Scientist: This site on the flagellar protein FliJ from Palleronia mixes glutamates and arginines with small hydrophobic patches along its helices. How can an antibody Fv cover the nonpolar surface while accommodating the charges?

The target is: MNHKQLEDLADIAGVISDRELSKVRVIMAEMARLRSEIAEIQDQRAARQADAALDLARVSGAEMAWMAATEERLRVLQSQHARLRAGHEQVLDVARKAFGRADVARRLAEGAGKRR

The starting design is: VH: EVQLVESGGGLVQPGGSLRLSCAASGFAFGVLDINWVRQAPGKGLEWVSYIWFTGKHIYYADSVKGRFTISRDNAKNSLYLQMNSLRAEDTAVYYCARDPLSLNPDTPKDHWGQGTLVTVSS VL: DIQLTQSPSSLSASVGDRVTITCQASQDILFKLNWYQQKPGKAPKLLIYDADTLQTGVPSRFSGSGSGTDFTFTISSLQPEDIATYYCQQGLLSSPRTFGGGTKVEIK

Folding the sequences together gives this model.
């Protein structure tokens, strides 16, 4: 494989690595937002449960519907977070392998250029 | 079942203000993330603003930042859009709409209001 | 902000034709793309969420595919009631929502 062919391989591998790393950044931002939403919903539920415990006569159908709806929302958000976490590990592994291939191809291209 | 009804649209001069309201019927409002979306006559959809169900997270389109304020009152099942420093390009039908995230993917309920017309003209 | 480019801006097709609309995002949005249908004088209606999941009650002739930056919406056999404008919309939690420019679909 000549110097030009090695440079082309290094360039292609580099583009693939950058693409995968950009996807990791998006996944991490989505996961961070999901964690924030989950925590805030848990805090709001705890505050409303404490309020209801202090005034049991005020527990209503609207309060019970809100608690049921937020419980369902938490399940959905937690499932989405778990899916992103599984995908994060997979994408990160692909990105590391692509980066390693780009680095090897670049070193080989540099070596081939010197032996010209 | 949740229904969303917008109101408060009308004719206003450039530089003026209007306050839009979105009234919900049903208990689902307090757990809904809501968007304001607008559509200029003969044009496409443009997202305007988003508010999280507790009111703690709020986002605006760049085109309206600093001029529009979204708020909600969950006790009154109501959402508001305060529009200040109105411009001709703000002329549109304004919809309040449930955020399209898969927060409840099992229900066939896509909740959009019927819209309220805002006309900004001299 | 994430820009969505829809193609084509309009199309005409015969009843029974396969119709394809594309949506391209300016950056990776994973699977977080939704498709809406809007008939004249009506509010938009959600057809597909998370790129490929059909909303309950939506006819099976509608489908979506794609991930990352490139997405496709398909009507497998165009019906007269499918005359509408179709919009893509990105739904990342961490980003402001944006809509594509729309695709007007007409019957020849």

Colleague: Every structure and outcome here is a computed prediction, and real binding may differ. Numbering runs sequentially along each chain; binder residues carry VH or VL, and unlabelled residues are the target's. Initially, VH D33 pairs with R73, VH aromatics lie against R33, E37 and I41, and VL loops cover V26 through L34.

Scientist: What does VH P105S with VL F31W/K32R do?

Colleague: Predicted affinity is higher, and this becomes the working design. VL F31 only grazes R83, whereas the larger tryptophan rests against R83 and L84. VL R32 turns the lysine's marginal contacts into a salt bridge with E30 and a hydrogen bond to Q80. VH S105 just reaches E72. The VL contacts plausibly explain the gain, but no substitution is isolated.

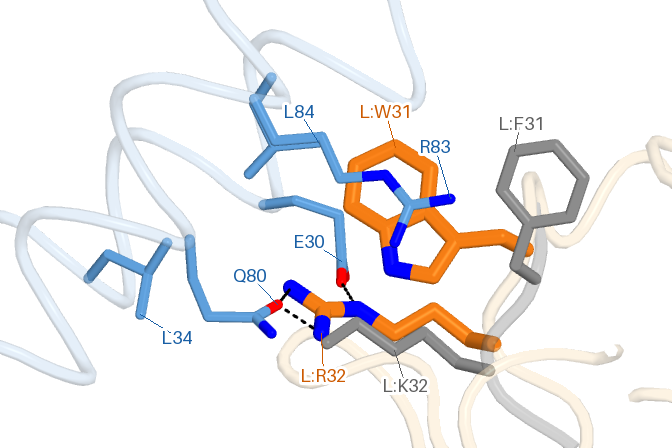
VL F31W/K32R near E30, Q80, R83 and L84, with old side chains gray, new ones orange and target residues blue. Throughout, dashed lines are the polar contacts of just the one model drawn; the text goes by what most predictions agree on, which may be fewer bonds.

Scientist: From there, what about VH L101W with VL R32K?

Colleague: Predicted affinity is about level, so the working design stays. The lysine gives up the bonds to E30 and Q80, and VH W101 loses the leucine's faint contacts. A new salt bridge between VL D28 and K23 may compensate.

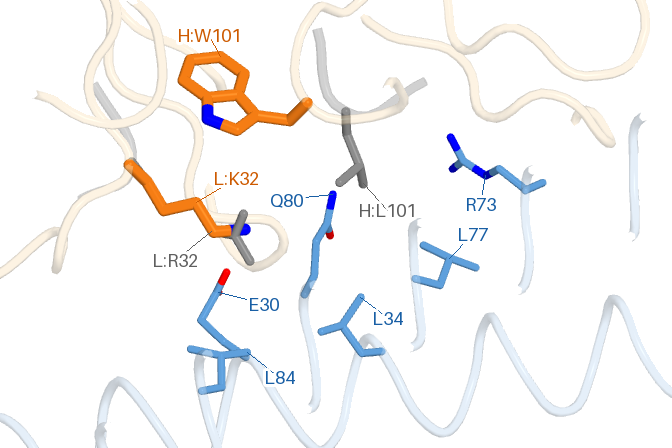
VL R32K and VH L101W near E30, R73, L77 and Q80.

Scientist: And VH A28I/F53S?

Colleague: The predicted effect is neutral, and neither is kept. Serine loses the ring's packing against I41, T70 and R73. Perhaps offsetting that, VH I28 reaches W66 and A69, while VH T54 and VH H57 gain hydrogen bonds to E40.

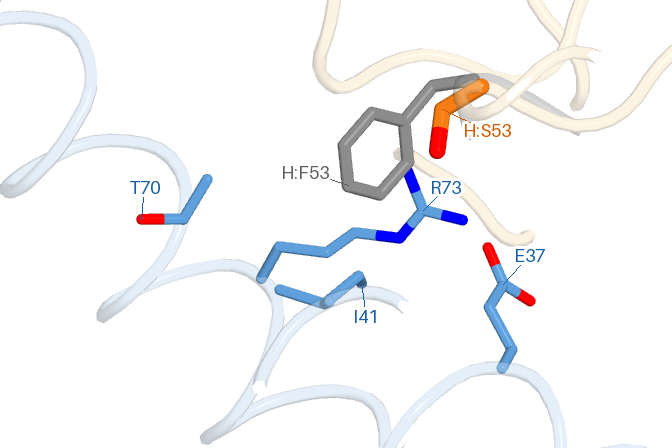
VH F53S beside E37, I41, T70 and R73.

Scientist: How does VH V31I with VL D28P/S94N fare?

Colleague: It is predicted to bind far more weakly and is dropped. In the working design, VH V31 touches A69, VL D28 touches K23, and VL S94 sits against A29 while hydrogen bonding to E30. Larger side chains might crowd the helices, but this candidate has no reliable pose to show the cause.

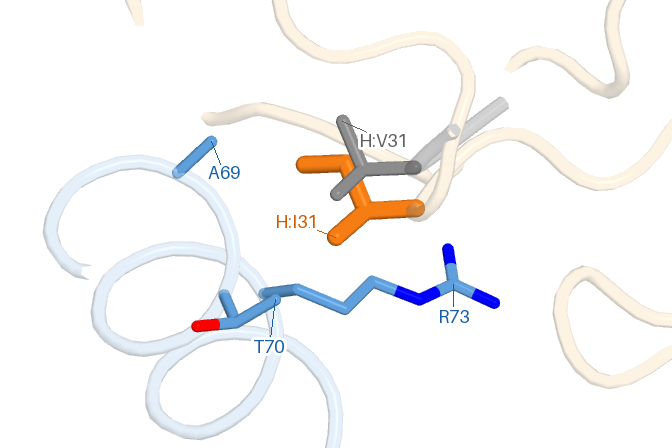
VH V31I overlaid on the working design's pose, near A69, T70 and R73.

Scientist: What happens with VH F53V and VL L92M/S94T?

Colleague: Expected binding hardly moves, so nothing carries forward. VH V53 retains only I41, VL M92 keeps E30 but loses V26, and VL T94 keeps the backbone hydrogen bond to E30 without the side-chain one. The lost contacts seem dispensable here.

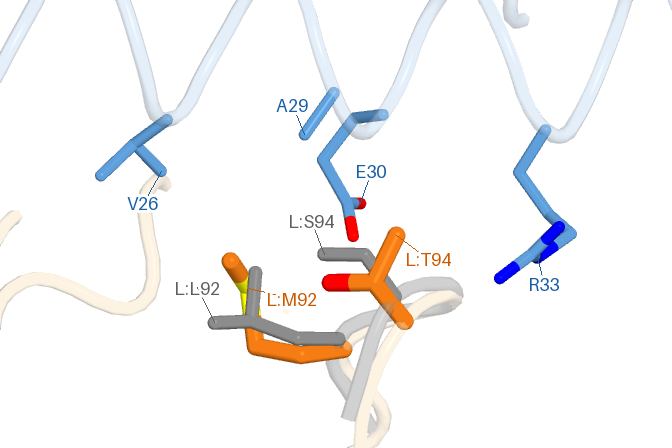
VL L92M/S94T beside V26, A29, E30 and R33.

Scientist: What about VH W52F/L101W?

Colleague: The pair is expected neither to help nor to hurt, and is set aside. VH F52 contacts E37, E40 and I41, where the tryptophan rests only on E37, and VH W101 merely brushes Q80. Touching more residues need not raise predicted affinity.

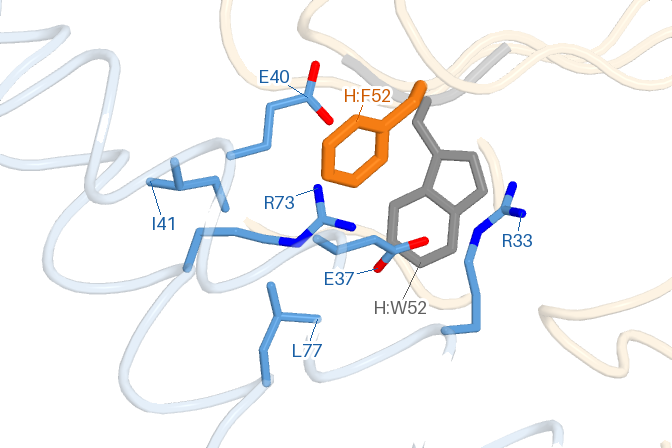
VH W52F among R33, E37, E40 and I41.

Scientist: And VH F53G with VL D28P/L30F?

Colleague: Predicted affinity is similar, leaving the working design in place. Glycine sacrifices the ring's packing, but it and VH T54 gain backbone hydrogen bonds to E37. VL P28 still meets K23, and VL F30 still covers V26 and I27. Proline alone therefore seems unlikely to explain the earlier large loss.

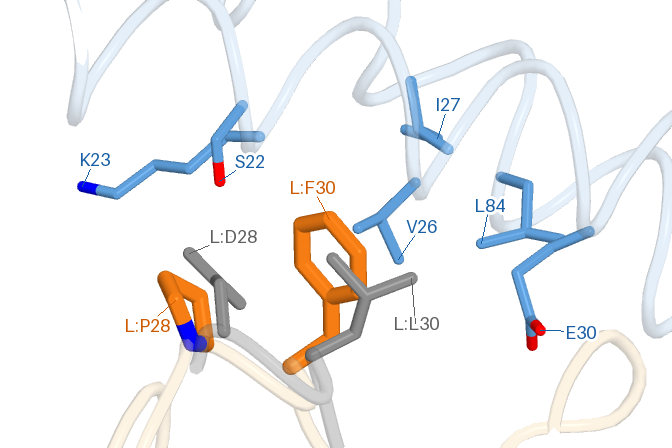
VL D28P/L30F beside K23, V26 and I27.

Scientist: What comes of VH L101W/L103G?

Colleague: Modelled binding is essentially unchanged, so neither stays. VH W101 loses the leucine's glancing contacts with R73, L77 and Q80, while VH G103 only begins to brush R73. Both positions appear peripheral.

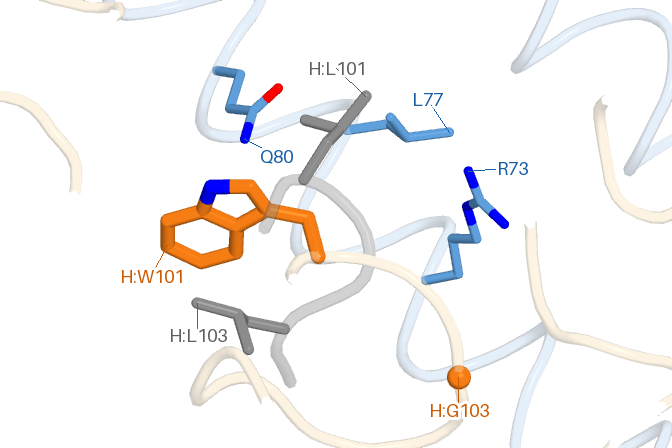
VH L101W/L103G near R73, L77 and Q80.

Scientist: How about VH A28T/F53S with VL L93I?

Colleague: This candidate is predicted to bind about equally and is not adopted. VH T28 picks up W66 and A69, possibly balancing the packing lost with VH F53. VL I93 preserves the leucine's contacts with E30, R33 and L34, including the backbone hydrogen bond to E30.

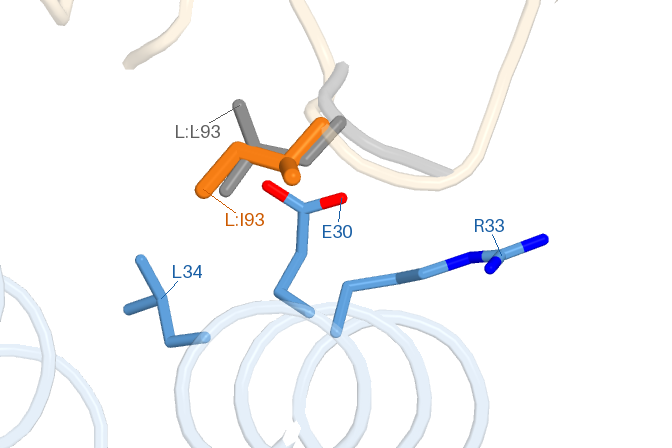
VL L93I against E30, R33 and L34.

Scientist: What does VH K56N/Y59E do?

Colleague: It is predicted to destabilize the complex greatly and is discarded. It replaces a lysine lying against E40 and a tyrosine hydrogen bonding to R33. The shift toward negative charge near E37 and E40 could be unfavorable, though no dependable pose emerges and neither substitution can be singled out.

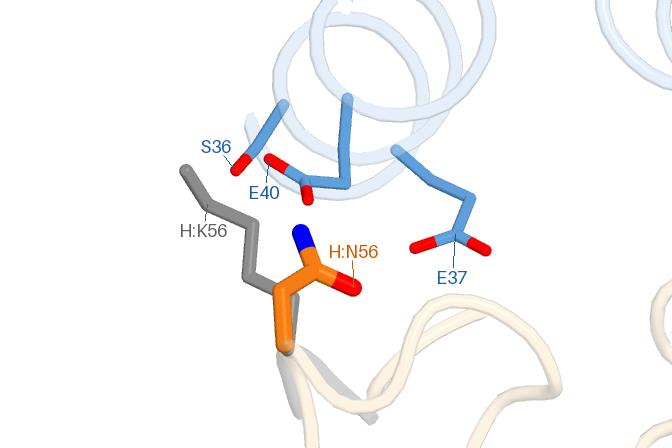
VH K56N overlaid on the working design's pose, near S36, E37 and E40.

Scientist: And VH W52F/H57F?

Colleague: This pair is predicted to bind more tightly and joins the working design. VH H57 only skims R33, S36 and E37, while phenylalanine packs against them, plausibly using the nonpolar stems of the charged side chains. VH F52 again spans E37, E40 and I41, and VH T54 gains a hydrogen bond to E40. Since VH W52F is neutral alongside VH L101W, the gain may come from VH F57 or from both rings together.

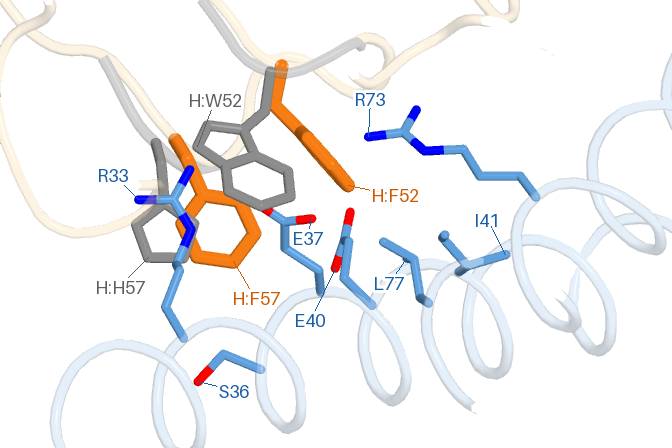
VH W52F/H57F along R33, S36, E37, E40 and I41.

Scientist: On that background, what about VH L101W with VL Q55E?

Colleague: There is no clear predicted effect, and neither is retained. VH W101 loses the leucine's light contacts, and VL position 55 makes no lasting contact either way. VL R32 loses its hydrogen bond to Q80 at little apparent cost.

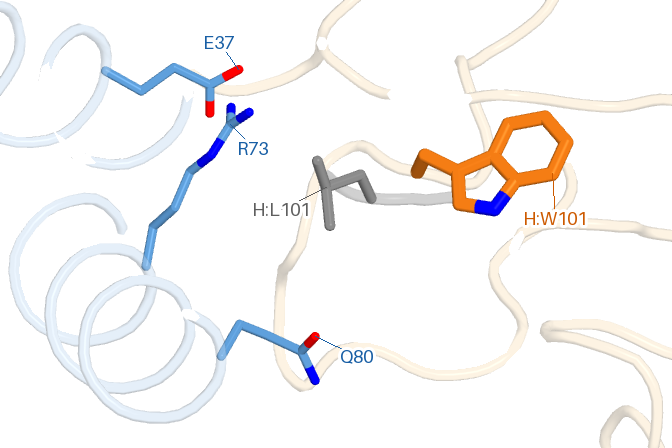
VH L101W near E37, R73 and Q80.

Scientist: How does VH L101N with VL L30E compare?

Colleague: Predicted affinity is much lower, so the working design stands. VH L101 has only marginal contacts, but VL L30 covers V26, I27 and E30. A carboxylate there would face hydrophobic residues and a like charge. That is a plausible cause, though the pose is uncertain and the asparagine may contribute.

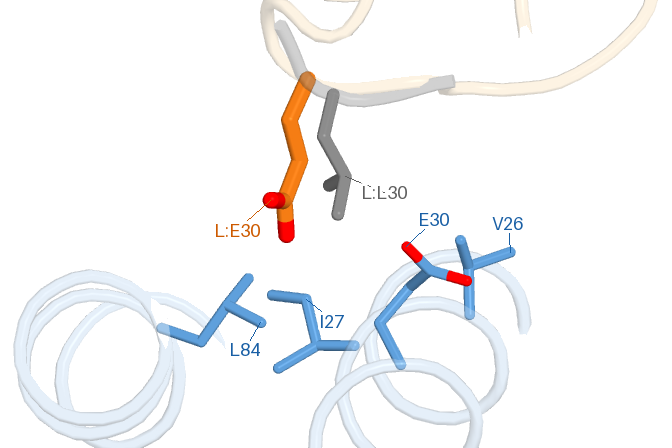
VL L30E overlaid on the working design's pose, near the target's V26, I27 and E30.

Scientist: What about VH L101W/S102N with VL D28I?

Colleague: Expected affinity holds steady, and none is kept. VL I28 adds S22 to the existing K23 contact, while the VH positions remain at the fringe, grazing Q80 and R73.

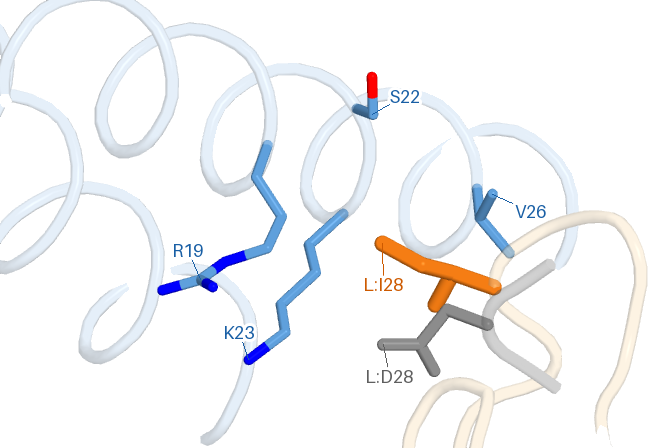
VL D28I near R19, S22, K23 and V26.

Scientist: And VH K56R/L101W with VL R32L?

Colleague: The complex is predicted to be about as stable, so the working design remains. VL L32 forfeits the bonds to E30 and Q80, while VH R56 adds a salt bridge to E40, perhaps an even trade. VH W101 makes no persistent contact.

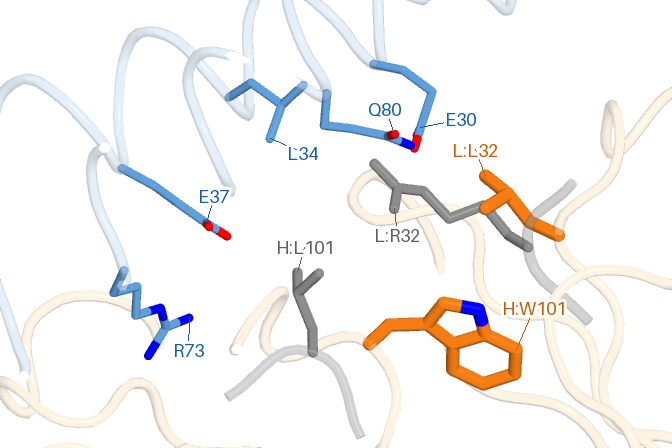
VL R32L and VH L101W near E30, E37, R73 and Q80.

Scientist: What follows from VH F53D with VL L93K/S94Y?

Colleague: These are expected to hurt badly and are rejected. Without a trustworthy pose, the reasons are inferences. VH position 53 tolerates small neutral residues in other candidates, but aspartate brings charge near I41 and E37. VL K93 puts a positive charge where leucine meets R33 and L34, and VL Y94 may not fit the serine's place beside A29 and E30.

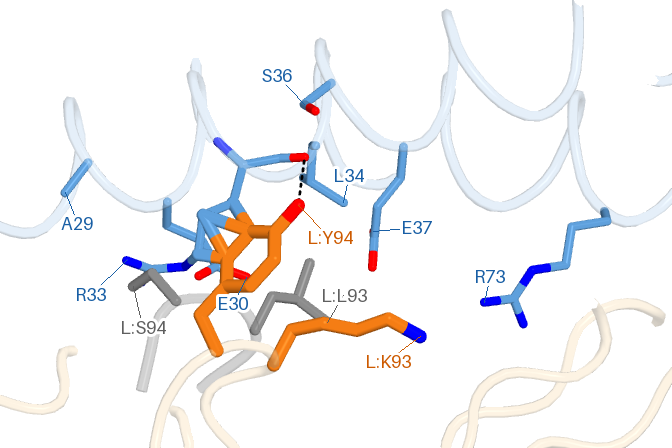
VL L93K/S94Y near A29, E30, R33 and L34.

Scientist: How about VH F53W with VL D50E/S94G?

Colleague: The predicted effect is strongly negative, so these are left out. Tryptophan may overfill the space between I41, T70 and R73, while glycine removes the hydroxyl that bonds to E30 and may loosen the loop. VL D50 has no stable contact to lose. The candidate cannot be placed reliably, leaving the cause unresolved.

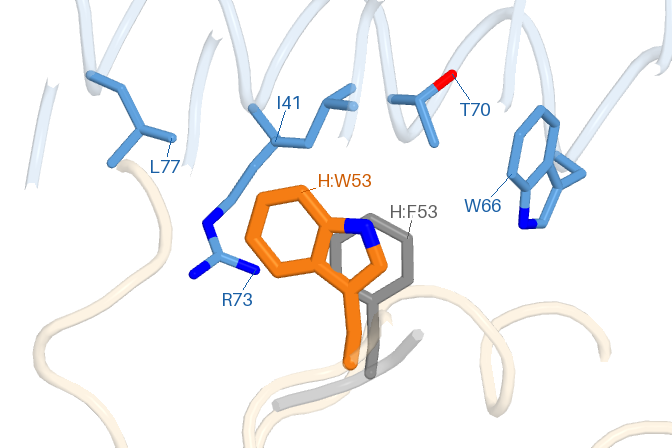
VH F53W overlaid on the working design's pose, near I41, W66, T70 and R73.

Scientist: Which design comes out best overall?

Colleague: The one carrying VH W52F/H57F/P105S and VL F31W/K32R. Its predicted affinity is higher than the starting design's, with moderate confidence in the modelled interface.

Its sequence is: VH: EVQLVESGGGLVQPGGSLRLSCAASGFAFGVLDINWVRQAPGKGLEWVSYIFFTGKFIYYADSVKGRFTISRDNAKNSLYLQMNSLRAEDTAVYYCARDPLSLNSDTPKDHWGQGTLVTVSS VL: DIQLTQSPSSLSASVGDRVTITCQASQDILWRLNWYQQKPGKAPKLLIYDADTLQTGVPSRFSGSGSGTDFTFTISSLQPEDIATYYCQQGLLSSPRTFGGGTKVEIK

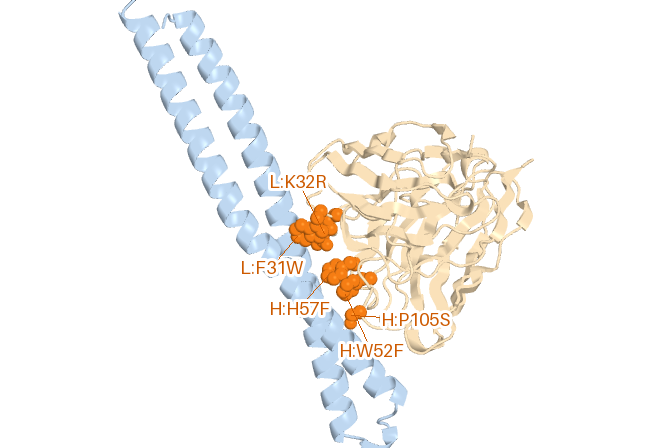
The whole final complex, with the target pale blue, the binder pale orange and side chains that differ from the start as orange spheres.

Scientist: So what does this target want from a binder?

Colleague: The predictions favor aromatic faces against the helices: phenylalanines at VH 52 and 57 along R33 to I41, and tryptophan at VL 31 against R83 and L84, each supported only in combination. Polar partners accompany them, with VH D33 at R73, VH Y59 at R33, VH T54 and a basic VH 56 at E40, and VL R32 at E30, although that arginine is replaceable when another salt bridge forms.

They also favor hydrophobic residues at VL 30 and 93, and serine or threonine at VL 94. VH 53 accepts neutral residues from glycine to phenylalanine, while tryptophan at VH 101 brings no evident benefit. Judging from combined substitutions, avoid charge on the hydrophobic contacts, added acid near the target's glutamates, and departures from a small hydroxyl side chain at VL 94.